# Mutating a minibinder against a Shewanella mangrovi GRAM domain-containing protein

The target is a GRAM domain-containing protein from Shewanella mangrovi.

Target sequence: MNMELRDGEKIVKEGPANLQRGIEAVGGKLFLTTQRLVFTSHKFNVQTGSTNIEVKNIQSCQPRWTKFLGVIPLIPNSLAVLATDGKEYCFVLYGREKWAAEIEAQKNA

Starting binder: NEEEEFEKYVQTVSIFEDEGRVEITIYVSKKGNVRLDVEGSEDVDIDSEKLKKFLRWLKRRLRRIVRENPKKIREILRKLQ

Predicted complex (target, then binder):
């Protein structure tokens, strides 16, 4: 699925990801651009739309574990992105350390 | 084996290999046995030695979790009554 870029916006990194939404993990794609972090879900599962986080509004990225039964750490492959408004977005990723480094680089650009 | 007939779905988790997605569905029996069903996207070799090693590690970890948390597992399995 293509994402629509703003004027002067360029994609820095992209890859497959899951976003944790409540008790569900939604499959899709994560894009880091020069301006924002954008998650787009698989359209097959519906309630479309993307999740957009301005890079200037990202407070921190922290490693997290995918949990068994919601509480027991199972797989160390998630990254929590904390926004300045207090909302947290948890992504299942490949190469979460590199994702975090690239996000921090764009925050400080 | 009758105890294996009571394996119940518990959870599906994902990992990624580069651009490939691997979904692992976890089933647990009353005896605490764990079975994993693995499904990969078209470009993933689910028979690779790297993935086999990871799945063996994951299954061992899940068996330990299940055996060390019997009340949580029992509560989950009772909901499937």
């Amino acid at each position: 699925m293509n994402m629509e870029l703003r004027d002067g916006e360029k994609i820095v990194k992209e890859g497959p990801a899951n976003l944790q939404r409540g008790i569900e993990a939604v499959g899709g794609k994560l894009f880091l651009t020069t301006q924002r972090l954008v998650f787009t879900s698989h359209k097959f599962n519906v309630q479309t739309g993307s999740t957009n986080i301005e890079v200037k509004n990202i407070q921190s990225c922290q490693p997290r574990w995918t949990k068994f039964l919601g509480v027991i750490p199972l797989i160390p492959n998630s990254l929590a992105v904390l926004a300045t408004d207090g909302k947290e977005y948890c992504f299942v990723l490949y190469g979460r350390e590199k994702w975090a480094a690239e996000i921090e680089a764009q925050k400080n650009a | 084996n009758e105890e294996e007939e009571f394996e119940k779905y518990v959870q599906t988790v994902s990992i990624f290999e580069d651009e490939g997605r691997v979904e692992i569905t976890i089933y647990v029996s009353k005896k605490g046995n764990v079975r994993l069903d693995v499904e990969g996207s078209e470009d993933v070799d689910i028979d690779s030695e790297k993935l086999k090693k990871f799945l063996r590690w994951l299954k061992r970890r899940l068996r330990r979790i299940v055996r060390e948390n019997p009340k949580k597992i029992r509560e989950i399995l009772r909901k499937l009554q």

Every structure and every verdict on binding here comes from computation, not experiment.

Variant 1. Q11A and I15V alter the binder's first strand, and D18G the following loop. Gln11 hydrogen-bonds to the backbone of target Lys67 and Leu69 and touches Phe68; Ile15 meets target Ile75, and Asp18 grazes target Pro16 and Tyr94. Predicted affinity turns out far lower, so the starting design remains the baseline. No reliable complex emerges, possibly because alanine cannot make glutamine's side-chain hydrogen bonds.

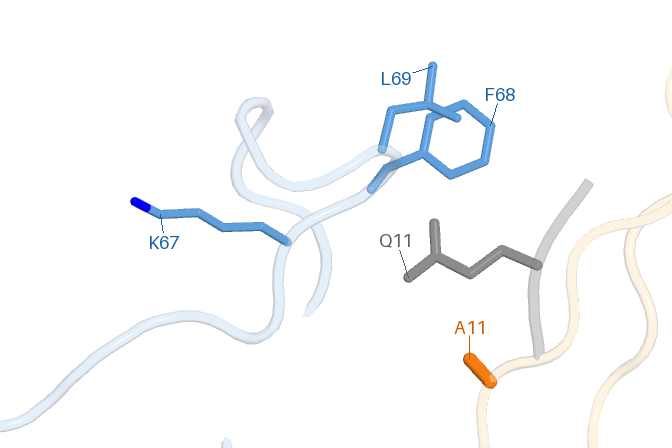
Q11A laid onto the earlier pose near target Lys67, Phe68 and Leu69, with the old side chain gray, the new one orange and target residues blue. The close-ups each come from a single predicted structure, whose polar contacts are dashed; some don't hold up in repeat predictions, and the text doesn't count them.

Variant 2. R21L and I26V fall in the binder's second strand, F54L in its first helix. Arg21 hydrogen-bonds to target Asn18, while Ile26 and Phe54 rest against target Phe68 and Ile75, respectively. With these mutations, predicted affinity falls steeply. The binder has no dependable placement; losing a polar partner while shrinking two hydrophobic side chains may be too much.

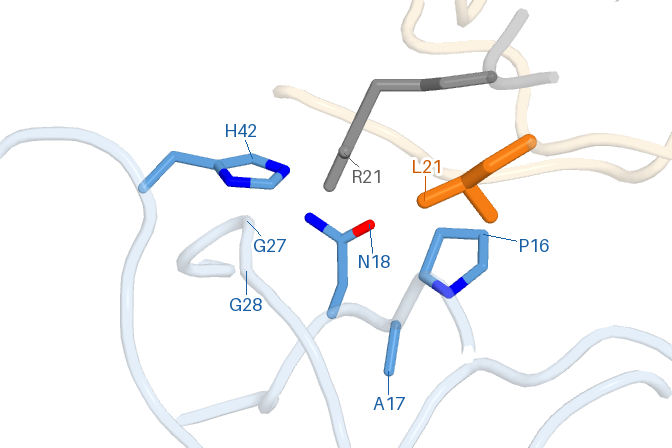
R21L near target Pro16, Asn18 and Gly28.

Variant 3. N1M changes the binder's N-terminus, R35Y its third strand and K72E its second helix. Only Lys72 reaches the target, brushing Val71 and Ile72. Computed affinity decreases sharply from the baseline. The pose becomes uncertain, which such sparse contacts do not explain.

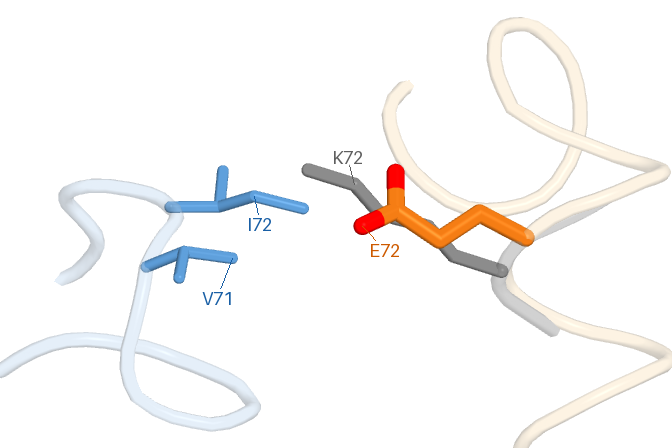
K72E laid onto the earlier pose, beside target Val71 and Ile72.

Variant 4. Y9K replaces a first-strand tyrosine with no lasting target contact, and E19D shortens a loop residue that skims target Gly15 and Pro16. Of baseline and variant, the better predicted binder is the variant, and both mutations carry forward. Neither new residue holds the target. However, binder Gln11 now touches target Ile23, and binder Thr12 gains backbone hydrogen bonds to target Gln20 and Ile23. The benefit seems indirect, perhaps from better seating of the strand.

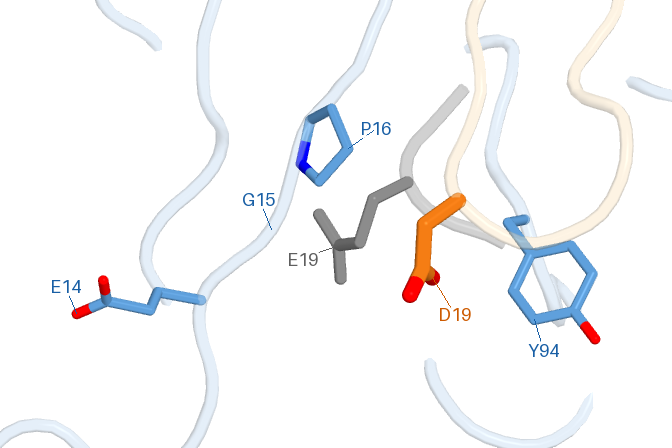
E19D near target Gly15, Pro16 and Tyr94.

Variant 5. V10A, I65L and I73N alter the binder's first strand, first helix and second helix. All three original residues touch target Phe68, Ile73 only faintly, and Ile65 also meets target Ile72. The predicted interaction becomes much weaker. Ala10 still reaches Phe68, but Leu65 and Asn73 do not. Binder Asp18 gains a hydrogen bond to target Tyr94, while the contacts won in variant 4 vanish. Thinner coverage of the Phe68 ring may be responsible.

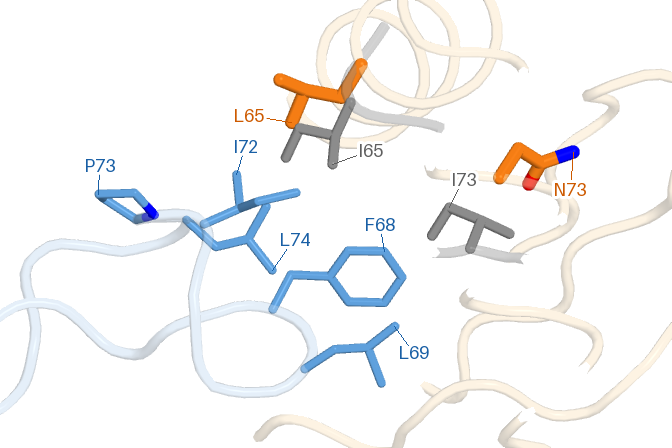
I65L and I73N near target Phe68, Leu69 and Ile72.

Variant 6. E4D changes a binder loop residue with no steady target contact. V13I enlarges a first-strand residue lying against target Thr66 and Ile75, and R21E reverses the charge of one bonded to target Asn18 and the Gly28 backbone. Predicted affinity comes out higher, making this the baseline. Ile13 keeps Thr66 and Glu21 keeps Asn18. Binder Glu23 also bonds to Asn18, whose amide can donate hydrogen bonds to carboxylates, and binder Lys9 forms a salt bridge with target Glu24. These gains plausibly outweigh reduced packing against target Leu74 and Ile75, though no single mutation can be credited.

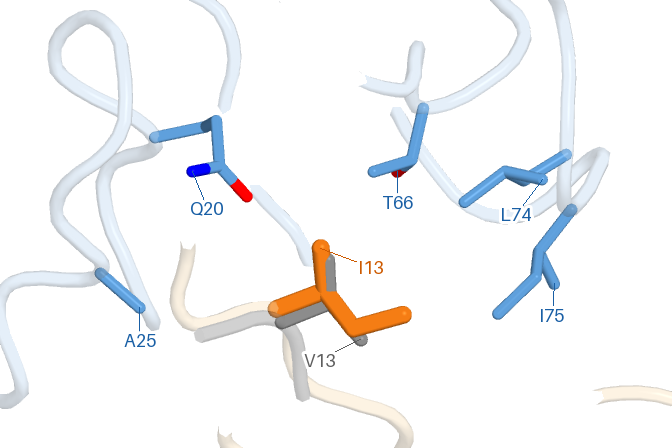
V13I among target Thr66, Leu74 and Ile75.

Variant 7. F54D, L58D and I65F all lie in the binder's first helix, where Phe54 contacts target Ile75, Leu58 target Leu74, and Ile65 target Phe68 and Ile72. With these in place, modelled affinity drops steeply. Phe65 keeps its partners and adds target Val71, but Asp54 hardly reaches the target and Asp58 disengages. The likely problem is charge facing a hydrophobic surface, which offers nothing to replace a carboxylate's water.

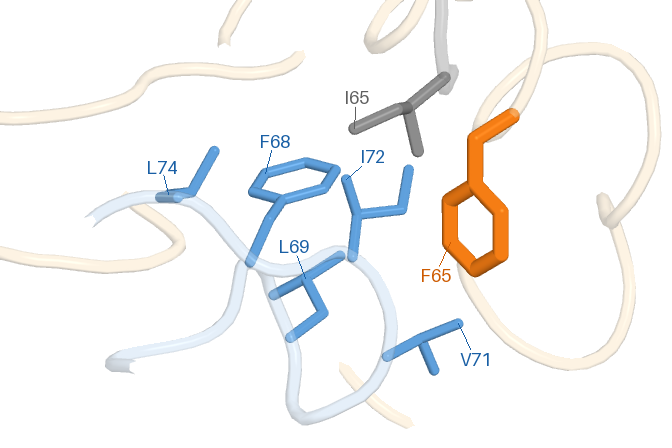
I65F near target Phe68, Val71 and Ile72.

Variant 8. L62K and I65V change the same helix. Binder Leu62 spans target Phe68 and Leu74, next to Ile65 on target Phe68 and Ile72. Against the baseline, predicted affinity decreases greatly. No convincing complex forms. Lysine probably brings charge into a greasy contact, while valine covers less of it.

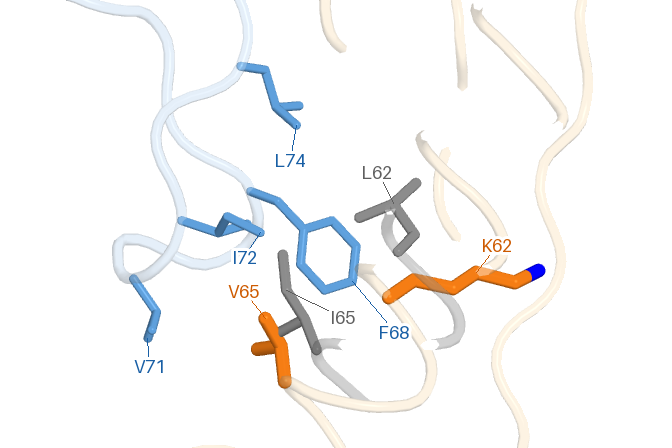
I65V and L62K near target Phe68, Ile72 and Leu74.

Variant 9. E21G and I26Y replace the binder's second-strand contacts with target Asn18 and Phe68, respectively; K72F replaces a lysine that now has no regular target partner. The better predicted binder is the baseline, by far. The variant cannot be placed reliably. Glycine has no side chain to offer Asn18 and tends to destabilize strands, and tyrosine may crowd Phe68.

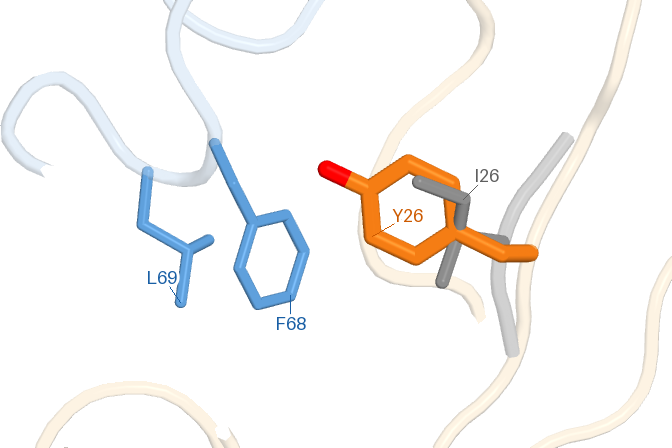
I26Y laid onto the earlier pose, beside target Phe68 and Leu69.

Variant 10. Q11I, F16R and D18F run along the binder's first strand and loop. Gln11 bonds to the target backbone at Lys67 and Leu69; Phe16 nestles against target Pro16, Ala17, Val92 and Leu93; Asp18 bonds to target Tyr94. Together the mutations greatly weaken the modelled interaction. No trustworthy pose remains, plausibly because hydrogen-bonding residues turn hydrophobic while an aromatic anchor turns charged.

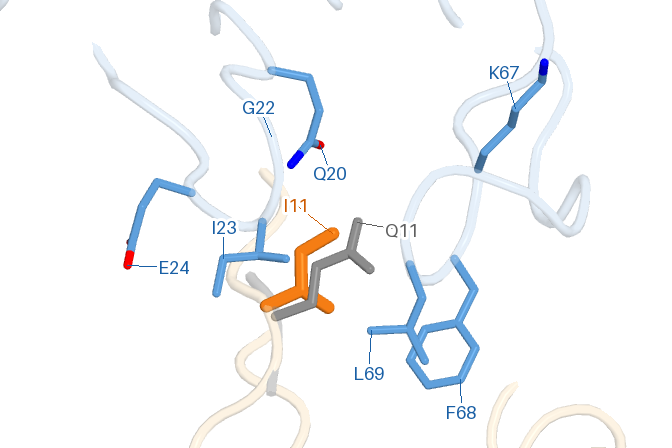
Q11I laid onto the earlier pose, near target Ile23, Lys67, Phe68 and Leu69.

Variant 11. I13L and E17P alter the binder's first strand, and L62D its first helix. Ile13 touches target Thr66, Glu17 has no stable partner, and Leu62 covers target Phe68 and Leu74. Expected affinity ends up far lower. The binding mode is unresolved. Proline can disrupt a strand by removing a backbone hydrogen-bond donor, and aspartate probably suits Leu62's hydrophobic surroundings poorly.

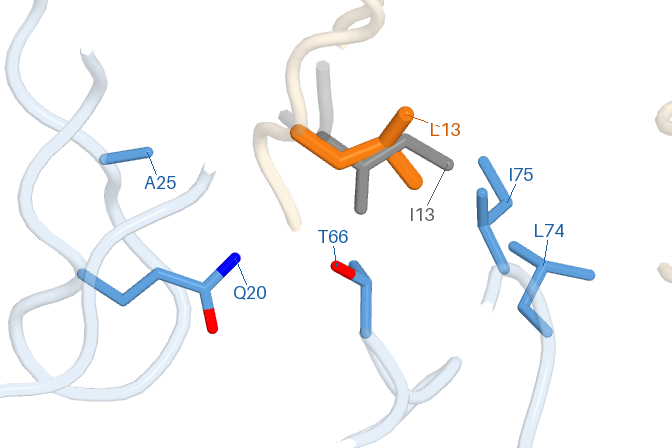
I13L near target Thr66, Leu74 and Ile75.

Variant 12. D18E lengthens the binder residue bonded to target Tyr94. R61F removes a first-helix arginine bonded to the backbone of target Pro73, and L80Y replaces a second-helix leucine grazing target Ile23. With these mutations, predicted affinity falls, and the baseline stays. Glu18 merely touches Tyr94, Phe61 lies against target Ile72 and Leu74, and Tyr80 makes no lasting contact. Binder Lys9 also loses its salt bridge. The added packing apparently cannot repay the lost polar contacts.

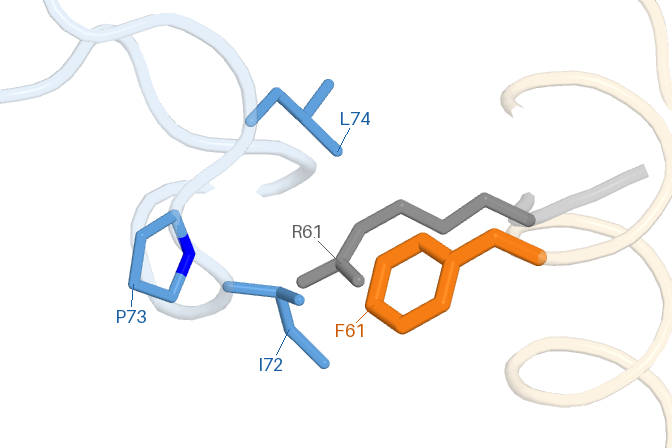
R61F beside target Ile72, Pro73 and Leu74.

Variant 13. K9Y, I13L and E21K replace binder strand residues that contact target Glu24, Thr66 and Asn18, respectively. Computed affinity decreases sharply relative to the baseline. Tyr9 has no partner, Leu13 shifts to target Leu74 and Ile75, and Lys21 scarcely reaches Asn18. Binder Thr12 loses its backbone bonds, suggesting a displaced strand. Positive charge at position 21 is unlikely to be the whole explanation, since arginine bonded to Asn18 earlier.

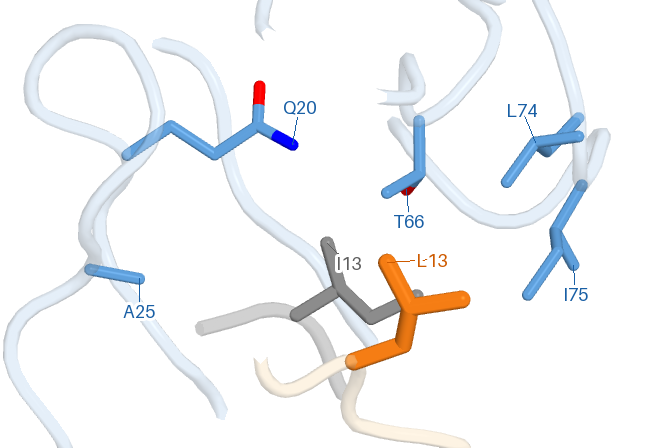
I13L with target Gln20, Thr66, Leu74 and Ile75.

Variant 14. K9Q neutralizes the binder's partner for target Glu24. L62I reshapes its contact with target Phe68 and Leu74, and I76N makes a second-helix contact with target Leu69 polar. Of the two designs, the baseline is predicted to bind far better. Ile62 and Asn76 keep their neighbors, but the salt bridge and binder Thr12's backbone bonds disappear. Again the first strand seems to have slipped, despite extra helix packing against target Leu74 and Ile75.

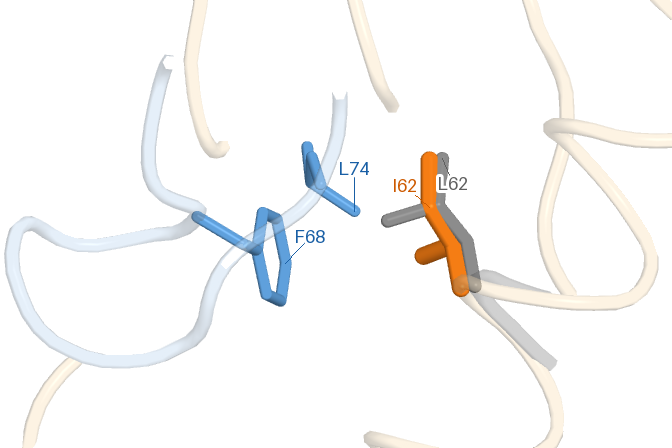
L62I near target Phe68 and Leu74, with the old binder laid onto the new pose.

Variant 15. K9E reverses the binder charge facing target Glu24, and L62A trims the leucine between target Phe68 and Leu74. The predicted interaction is much weaker than the baseline's. No firm pose is found. Charge repulsion and a gap in the hydrophobic contact are both plausible causes.

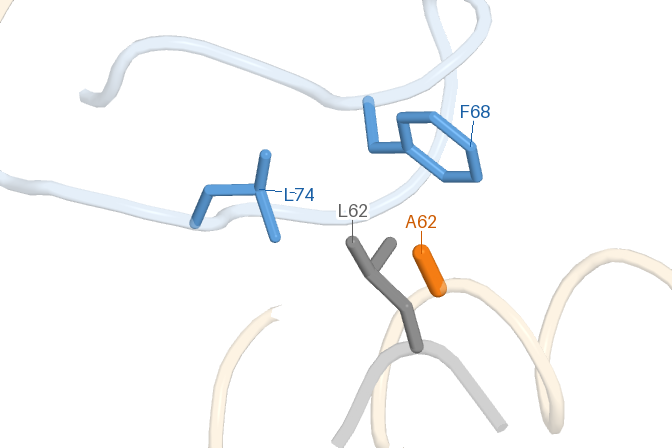
L62A beside target Phe68 and Leu74.

Variant 16. K9R keeps a positive charge opposite target Glu24, L62F enlarges the binder's contact with target Phe68 and Leu74, and L80K replaces its light touch on target Ile23. Predicted affinity proves far lower. The complex is poorly defined. Every replacement of Leu62 so far has accompanied a large loss, suggesting that shape matters alongside hydrophobicity, although none was tested alone.

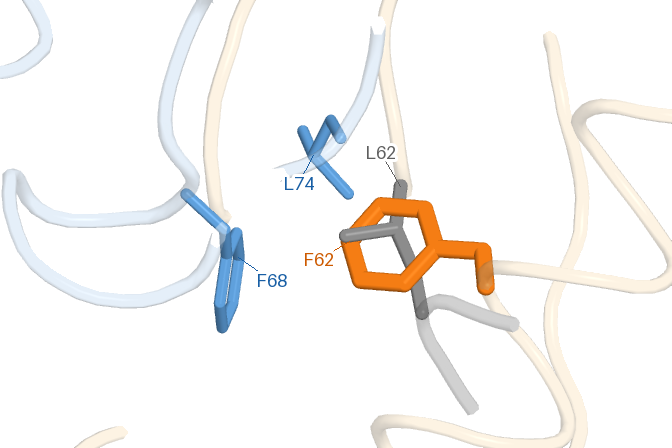
L62F beside target Phe68 and Leu74.

Variant 17. Q11Y, I13S and I65S change three binder contacts: Gln11 with the target backbone at Lys67 and Leu69, Ile13 with target Thr66, and Ile65 with target Phe68 and Ile72. With these mutations, modelled affinity plunges. No credible arrangement appears. The serines give up hydrophobic surface, and tyrosine probably cannot reproduce glutamine's bonding geometry.

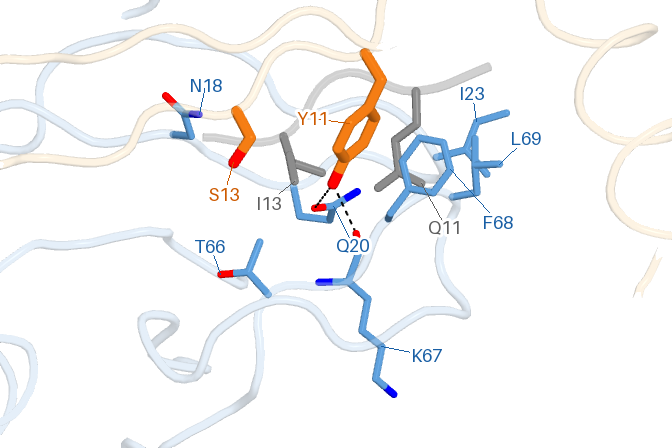
Q11Y and I13S near target Thr66, Lys67, Phe68 and Leu69.

Variant 18. Q11A removes the same glutamine. S14T adds a methyl group to a first-strand residue contacting target Asn18 and Asn77, and E23K reverses the charge of a second-strand partner of target Asn18. Predicted affinity decreases heavily from the baseline. The pose is again unreliable, as with every replacement of binder Gln11, though disturbing the network around Asn18 may also contribute.

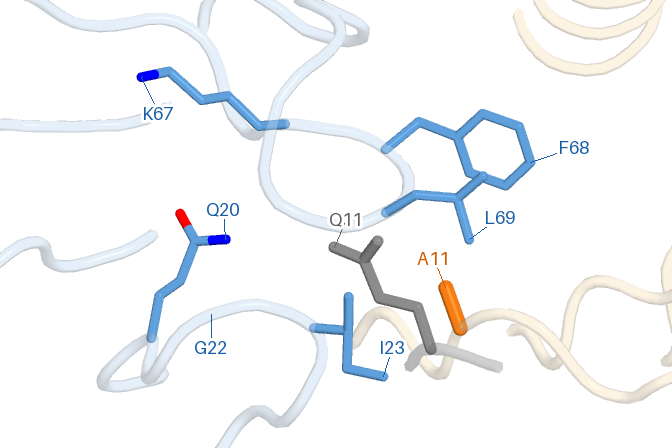
Q11A near target Ile23, Lys67, Phe68 and Leu69.

Variant 19. N1S changes the binder's N-terminus, and K72L and I76V its second helix. Of the original residues, only Ile76 has a steady target contact, with Leu69. The better predicted binder is the variant, which becomes the baseline. Leu72 joins Val76 against Leu69, binder Arg61 regains packing with target Leu74, and Ser1 stays unengaged. Fuller hydrophobic cover of Leu69 is a likely benefit, although phenylalanine at binder position 72 did not rescue variant 9.

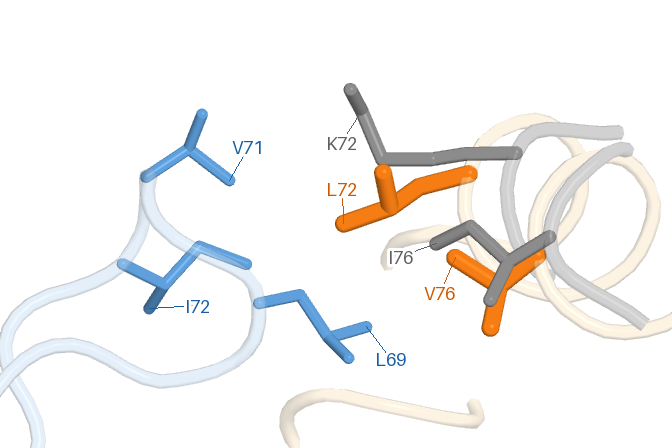
K72L and I76V near target Leu69, Val71 and Ile72.

Variant 19 is the best design overall and is predicted to bind far better than the start, with a confidently modelled interface. It carries N1S, E4D, Y9K, V13I, E19D, R21E, K72L and I76V.

Final binder: SEEDEFEKKVQTISIFEDDGEVEITIYVSKKGNVRLDVEGSEDVDIDSEKLKKFLRWLKRRLRRIVRENPKLIREVLRKLQ

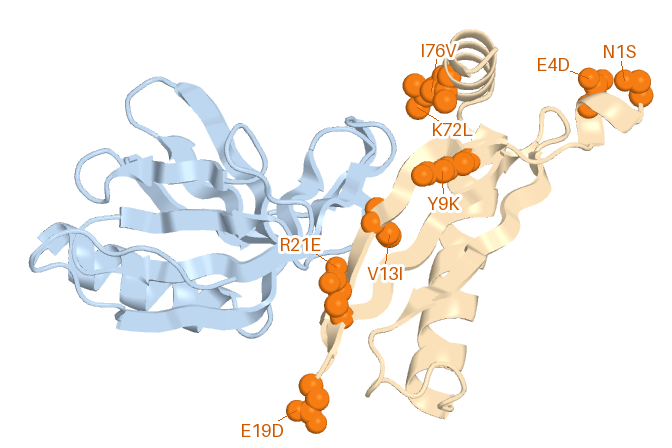
The whole final complex, with the target pale blue, the binder pale orange and side chains that differ from the start as orange spheres.

Mutations always came in groups, so preferences at individual positions are inferences. The predictions favor close hydrophobic cover of target Phe68, Leu69, Ile72, Leu74 and Ile75. The binder supplies it through Val10, Ile26, Phe54, Leu58, Leu62, Ile65, Leu72 and Val76, while its Ile13 meets target Thr66 and its Phe16 occupies the patch around target Pro16, Val92 and Tyr94.

They also favor well-placed hydrogen bonds: binder Gln11 and Arg61 to the target backbone, the binder's Thr12 backbone to target Gln20 and Ile23, binder Asp18 to target Tyr94, and binder Ser14, Glu21 and Glu23 to target Asn18. Lysine is favored at binder position 9, although its salt bridge is absent from the final model. The predictions argue against putting charge on the hydrophobic face, resizing Leu62, replacing Gln11, or introducing glycine or proline into the contacting strands.